# Reading a binder interface on a Streptomyces DUF1048 protein

The target is a Streptomyces protein containing a DUF1048 domain, and the sequence used here may be just one domain of it.

Target: MSIQDIIEGKKQWRAHAARVKALPPDYRIVYQEVQKYLFKVGPISLPDGPLLPGIVDFFDGGVAGGKGVVELIGTDIAAFCDDLVKDSPTYADIYQASINAEPGTDEK

The starting binder is an 87-residue miniprotein with three helices.

Starting binder: SAKELQRKIDKKAIKELEKLYKKVVKPVRKYIKEGGEENLNYGNLVLNQLEKEIFLRTNKQSAKVKRQALKLFDKIDDIKAEIEKLQ

The predicted pose of the binder on its target:
Amino acid sequence: MSIQDIIEGKKQWRAHAARVKALPPDYRIVYQEVQKYLFKVGPISLPDGPLLPGIVDFFDGGVAGGKGVVELIGTDIAAFCDDLVKDSPTYADIYQASINAEPGTDEK
Amino acid sequence: SAKELQRKIDKKAIKELEKLYKKVVKPVRKYIKEGGEENLNYGNLVLNQLEKEIFLRTNKQSAKVKRQALKLFDKIDDIKAEIEKLQ
Repeated sequence: MSIQDIIEGKKQWRAHAARVKALPPDYRIVYQEVQKYLFKVGPISLPDGPLLPGIVDFFDGGVAGGKGVVELIGTDIAAFCDDLVKDSPTYADIYQASINAEPGTDEK
Repeated sequence: SAKELQRKIDKKAIKELEKLYKKVVKPVRKYIKEGGEENLNYGNLVLNQLEKEIFLRTNKQSAKVKRQALKLFDKIDDIKAEIEKLQ
């Protein structure tokens, strides 16, 4: 990761933010709460593409299907987010589990 | 010896991680200083990307290198906490 990658990545971030702004208001509010939650959790080891664009893709499907956001994900945003991450450990979780499984190797 | 070689490999890997961390955190600190939702949220995204890159560089390295990665993850979490307080 270079400084140029960070500068160029901001363009993709603006494009992503524009997709979020194009959502109906109920979806935008929920997306922002989901994004806050996921930033707090940290990066998870998903095998499939980027998580945040994937959530917008999922919401777009709900919009196209004529659903309100509550109909799509329910009333409990935290439960939705917990389900998103429950099977995908963060990279920190992976290392902590690896180190804990080999006790005593650190003490030398 | 093999232990001395491993120690040298670990030392170099840790030095490169610290170099990467400093290089990426510098623009993140700039985004935090400038503020605004776009900059603060992008700062969080870049910190997540940094954590992923640290993982990818270290997943086949020794436990000593992985412990350094965990220390950097803790420091990244502290920066994320600073961002959260501004939102």

The site is mostly helical. It spans the target's N-terminal stretch from Met1 to Arg14, a middle region around Phe39, and a later helix carrying Tyr91 and Tyr95. All structures and binding effects here are computed, and however plausible, none has been measured. Each round makes one replacement in the template, meaning the best design so far, and is compared with it.

## The binder's central helix

Round 1 makes N44Y at an asparagine that rests against the target's Phe39. The predicted effect on binding is strongly negative. Tyr44 still meets Phe39, but binder Leu70 loses target Gln96. The contacts say little about why, though the ring may be too bulky here.

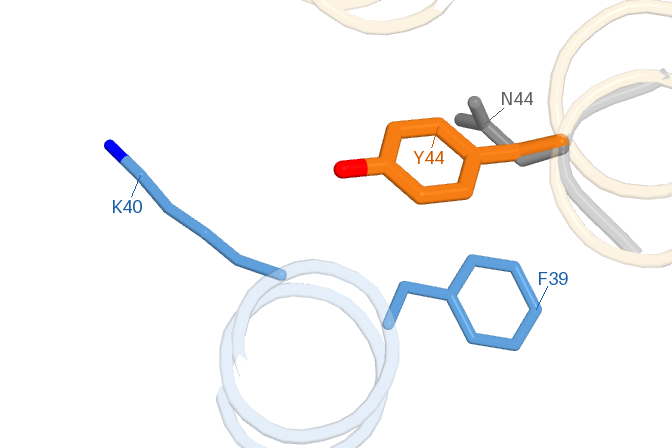
N44Y near target Phe39 and Lys40, with the old side chain gray, the new one orange and target residues blue. Dashes in these pictures mark polar contacts in a single prediction; only those that persist from model to model count as bonds in the text.

Round 2 tries K52Y, where the lysine lies against the target's Tyr91. In this variant, modelled recognition of the target is much poorer. Tyr52 keeps Tyr91, reaches target Pro47 and hydrogen-bonds to Asp48, yet binder Lys23, Val24 and Glu53 lose contacts with target Met1 or Ile6. The local gain may come at the price of how the whole binder sits.

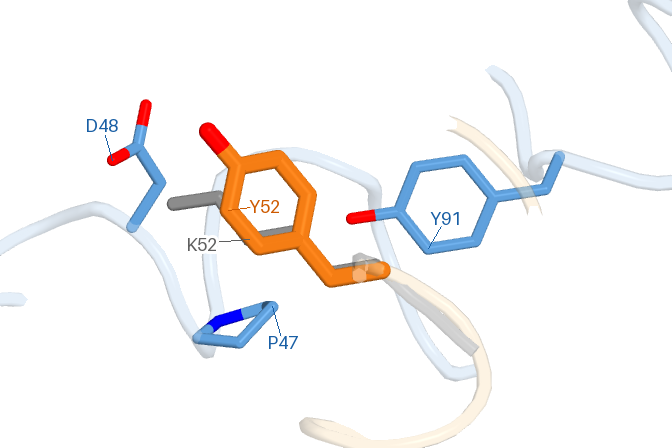
K52Y with target Pro47, Asp48 and Tyr91.

Round 3 introduces L50Q at a leucine that only grazes the target's Met1. This replacement is expected to lower affinity sharply. The variant cannot be placed on the target with confidence, so its contacts are unknown. Leucine may support the binder's own packing in a way polar glutamine cannot.

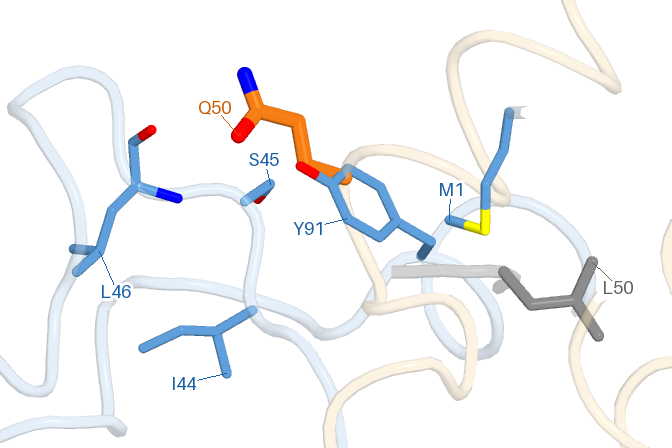
L50Q, overlaid on the template's pose, with target Met1, Ile44, Ser45, Leu46 and Tyr91.

Round 4 makes Y42N. The tyrosine nestles among the target's Ile6, Gly9, Lys10 and Trp13 and hydrogen-bonds to the backbone there. What Y42N does to predicted binding is weaken it greatly. Asn42 offers only a hydrogen bond to Trp13, and contacts along the binder's first helix rearrange. Asparagine is probably too small to cover the surface exposed by Gly9, which has no side chain.

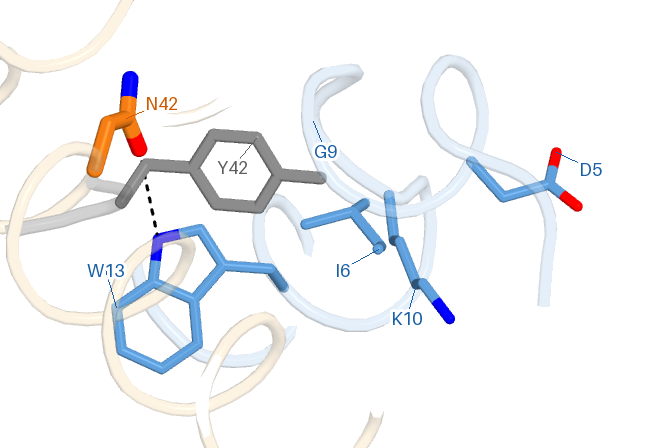
Y42N with target Asp5, Ile6, Gly9, Lys10 and Trp13.

Round 5 tests I54E at an isoleucine on the fringe of the target's Tyr95. The computed effect on binding is negative. Glu54 is equally marginal, but binder Lys23 and Val24 let go of target Met1 as other contacts form. A charge here may disturb the packing of the binder's helices.

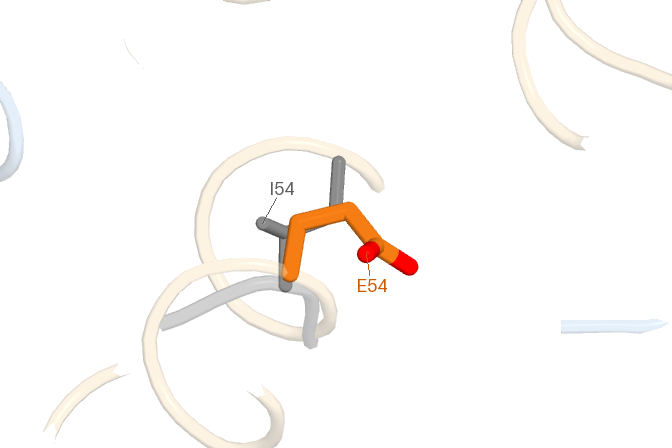
I54E, with no target residue close enough to draw.

Round 6 brings in E51M, where the glutamate touches the target's Pro43. Predicted recognition is better in this variant, and it becomes the template. Met51 lies against target Tyr91 instead, and binder Lys80 gains packing on Phe39. A flexible, nonpolar chain likely suits the aromatic ring better than a carboxylate, which is costly to remove from water.

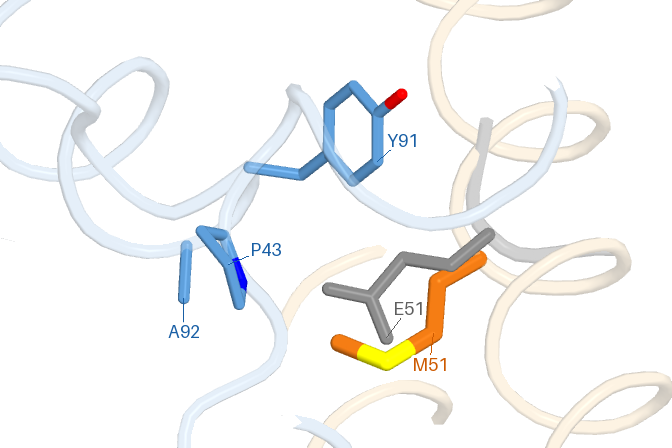
E51M with target Pro43, Tyr91 and Ala92.

## The Tyr95 helix and the target's N-terminus

Round 7 makes A63N at an alanine that just skims the target's Ile99 and Glu102. This replacement is expected to leave affinity intact, so the template stays. Asn63 meets Ile99 and hydrogen-bonds to the Glu102 backbone, while binder Lys66 loses Ile99. The gain and loss may cancel.

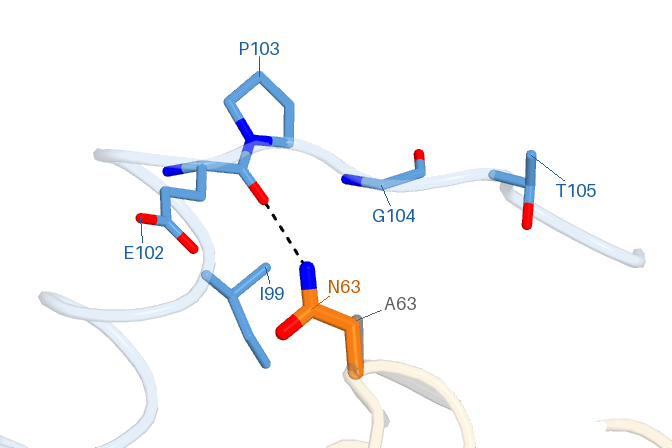
A63N with target Ile99 and the Glu102 to Thr105 stretch.

Round 8 tries E53D. The glutamate lies against the target's Met1 and hydrogen-bonds to its backbone. In the model, E53D strengthens binding, and it joins E51M in the template. Asp53 keeps the hydrogen bond without the packing, and binder Lys80 gives up its packing on target Phe39. These losses do not explain the gain, though a shorter chain may sacrifice less freedom in making the same bond.

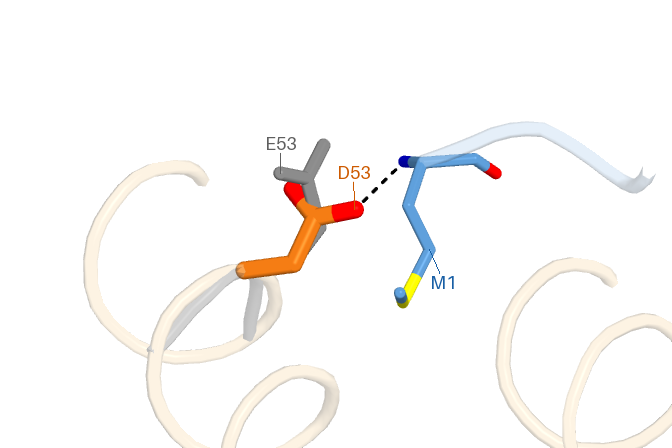
E53D with target Met1.

Round 9 introduces K66S at a lysine that lies along the target's Tyr95 and Ile99 and hydrogen-bonds to Ser98. The predicted effect is strongly negative. Ser66 still touches Tyr95 and Ile99, but the Ser98 bond disappears, as do the backbone bonds from binder Thr58 and Asn59 to Tyr95. A new one from Ile54 apparently fails to compensate. Lysine's reach may hold this cluster together.

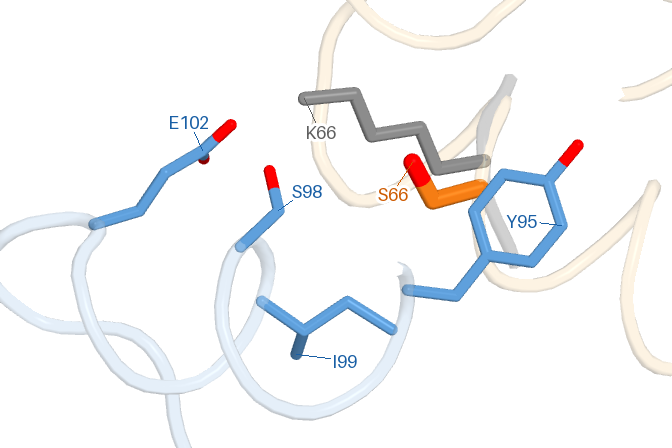
K66S with target Tyr95, Ser98, Ile99 and Glu102.

Round 10 makes F55W, where the phenylalanine sits against the target's Tyr91, Ile94 and Tyr95. Modelled recognition is poorer in this variant. Trp55 keeps both tyrosines but loses Ile94, and binder Thr58 loses its backbone bond to Tyr95. The larger ring probably fits this groove less snugly.

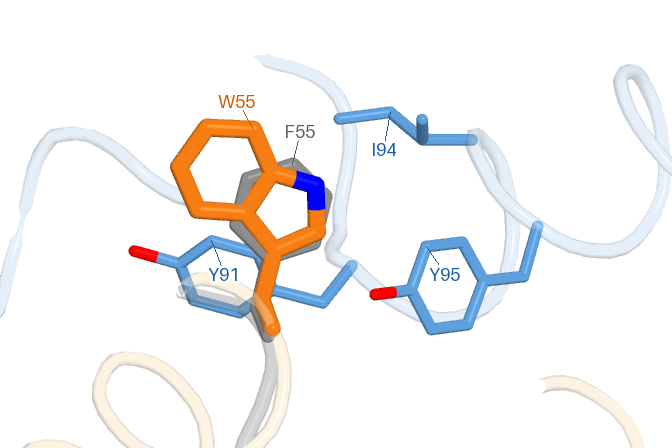
F55W with target Tyr91, Ile94 and Tyr95.

Round 11 tests R67K at an arginine that, in this template, only brushes the target's Ile99 and Thr105. This replacement is expected to leave affinity about where it is, and it is not kept. Lys67 settles against Ile99. Either long, positive side chain seems adequate at this edge.

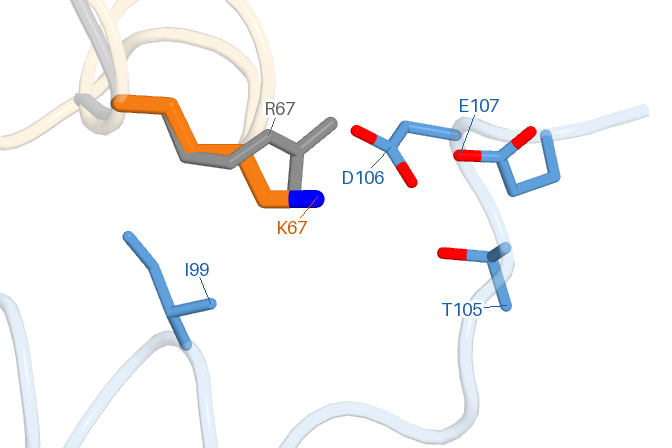
R67K with target Ile99, Thr105, Asp106 and Glu107.

## Beside the target's Ile3 and Ile6

Round 12 makes V46L at a valine that touches the target's Ile6. In the model, this leaves binding as it is, and valine stays. Leu46 also touches Ile6, while binder Pro27 shifts from target Ile3 to Ile6 and Glu84 forms a salt bridge with Lys40. The site appears to accept a somewhat larger hydrophobic group without rewarding it.

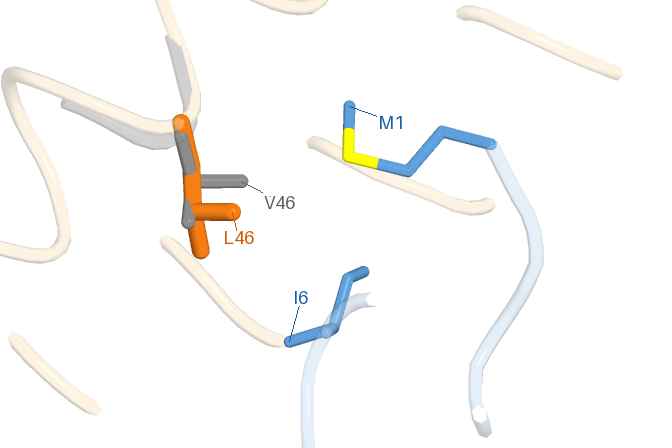
V46L with target Met1 and Ile6.

Round 13 tries V46I at the same valine beside target Ile6. The computed effect is neutral, so the template is unchanged. Ile46 preserves the contact and nothing else shifts. Together with leucine, it suggests that hydrophobic character matters more here than exact branching.

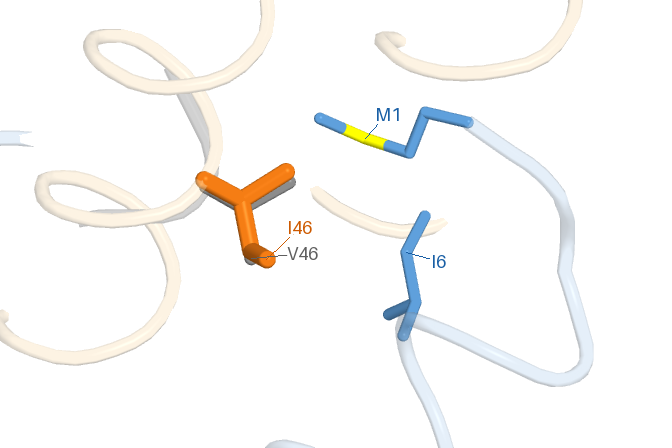
V46I with target Met1 and Ile6.

Round 14 introduces K23M, where the lysine hydrogen-bonds to the target's Met1 backbone and rests on Ile3. Predicted recognition is intact in this variant, which is not carried forward. Met23 gives up the bond but touches both Ser2 and Ile3. The added packing may offset the lost polar contact.

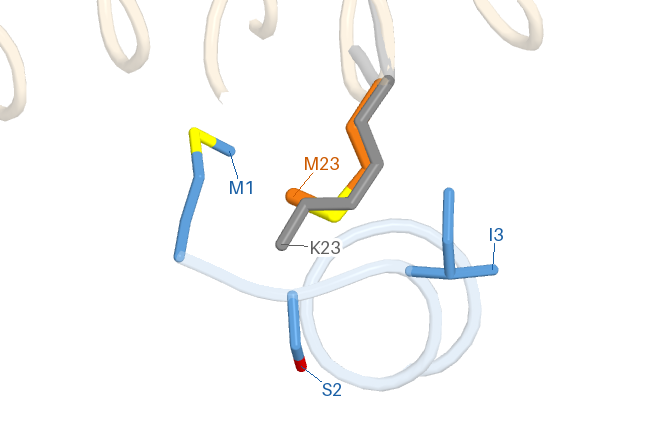
K23M with target Met1, Ser2 and Ile3.

## Around Phe39, Tyr95 and the binder's surface

Round 15 makes N48F at an asparagine that now touches the target's Leu46. This replacement is expected to lower affinity. Phe48 spreads across target Phe39, Gly42 and Leu46, but binder Lys80 loses its hydrogen bond to the Phe39 backbone, and Thr58 loses its backbone bond to Tyr95. The ring may wedge the partners slightly apart.

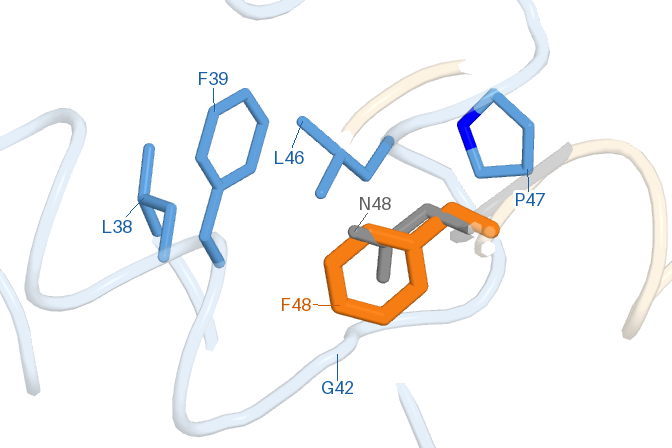
N48F with target Leu38, Phe39, Gly42, Leu46 and Pro47.

Round 16 tests Q68Y at a glutamine with no lasting contact with the target. What Q68Y does to predicted binding is leave it as is, and glutamine stays. Tyr68 makes no lasting contact either, presumably because the position faces away from the interface.

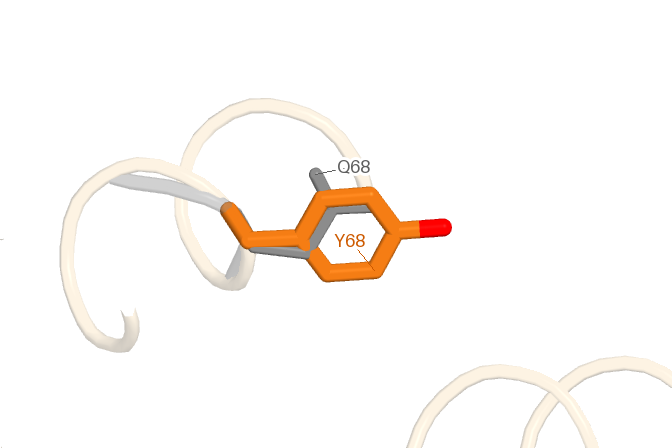
Q68Y, with no target residue near enough to show.

Round 17 brings in T58D. The threonine lies against the target's Tyr95 and hydrogen-bonds to it through both side chain and backbone. The modelled effect is strongly negative. Asp58 has no stable contact with the target, and binder Asn59 also releases Tyr95. Aspartate lacks threonine's hydroxyl and methyl groups, and its charge probably favors water over the ring.

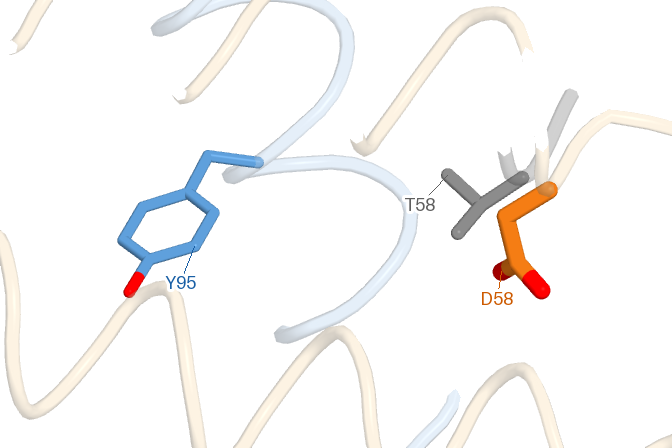
T58D with target Tyr95.

Round 18 makes N44A at the asparagine resting against the target's Phe39. Predicted recognition is better in this variant, and it becomes the template. Ala44 keeps the contact, binder Asn48 gains a hydrogen bond to the Phe39 backbone, and Lys80 regains packing on Phe39 as Asn41 loses it. Read alongside N44Y, this suggests a tight space where a small side chain lets its neighbors approach. Alanine's preference for helices may also help.

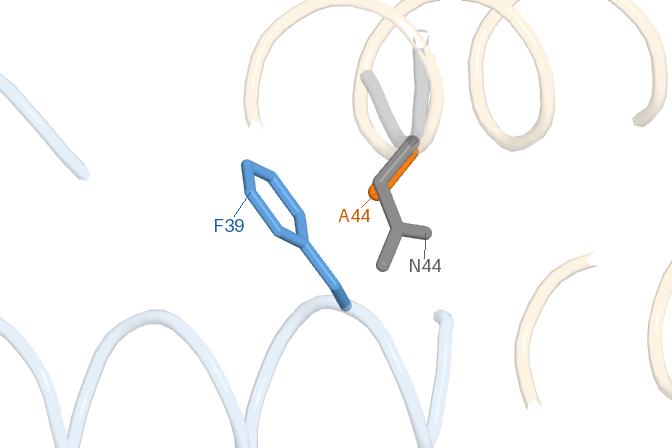
N44A with target Phe39.

## The interface as a whole

The best design carries N44A/E51M/E53D. It is predicted to bind far better than the starting binder, with a confidently modelled interface.

Final binder: SAKELQRKIDKKAIKELEKLYKKVVKPVRKYIKEGGEENLNYGALVLNQLMKDIFLRTNKQSAKVKRQALKLFDKIDDIKAEIEKLQ

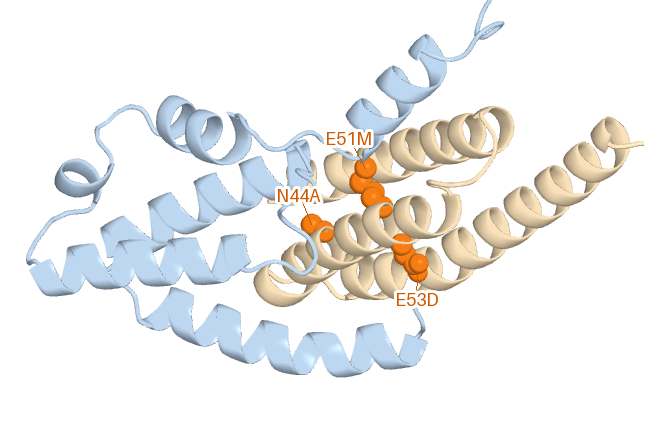
The final complex, with the target pale blue, the binder pale orange and the side chains that differ from the start as orange spheres.

## What this target wants from a binder

The predictions favor two main anchors. On the target's N-terminal helix, binder Tyr42 covers Ile6, Gly9, Lys10 and Trp13, supported by valine, leucine or isoleucine at binder position 46. At the other end, the target's Tyr95 is enclosed by binder Phe55, Thr58, Asn59 and Lys66. That cluster favors phenylalanine over tryptophan at 55, a small uncharged hydroxyl at 58 and a long hydrogen-bonding chain at 66.

Elsewhere the predictions favor a modest, close fit: alanine at binder position 44 against target Phe39, methionine at 51 against Tyr91, and aspartate at 53 by the Met1 backbone. Binder positions 23, 63, 67 and 68 tolerate the replacements tried.

The predictions disfavor aromatic rings at binder positions 44, 48 and 52, even where they add contacts, and polar or charged substitutes for Leu50 and Ile54, although both hardly touch the target. A new contact is best judged together with what the rest of the interface gives up for it.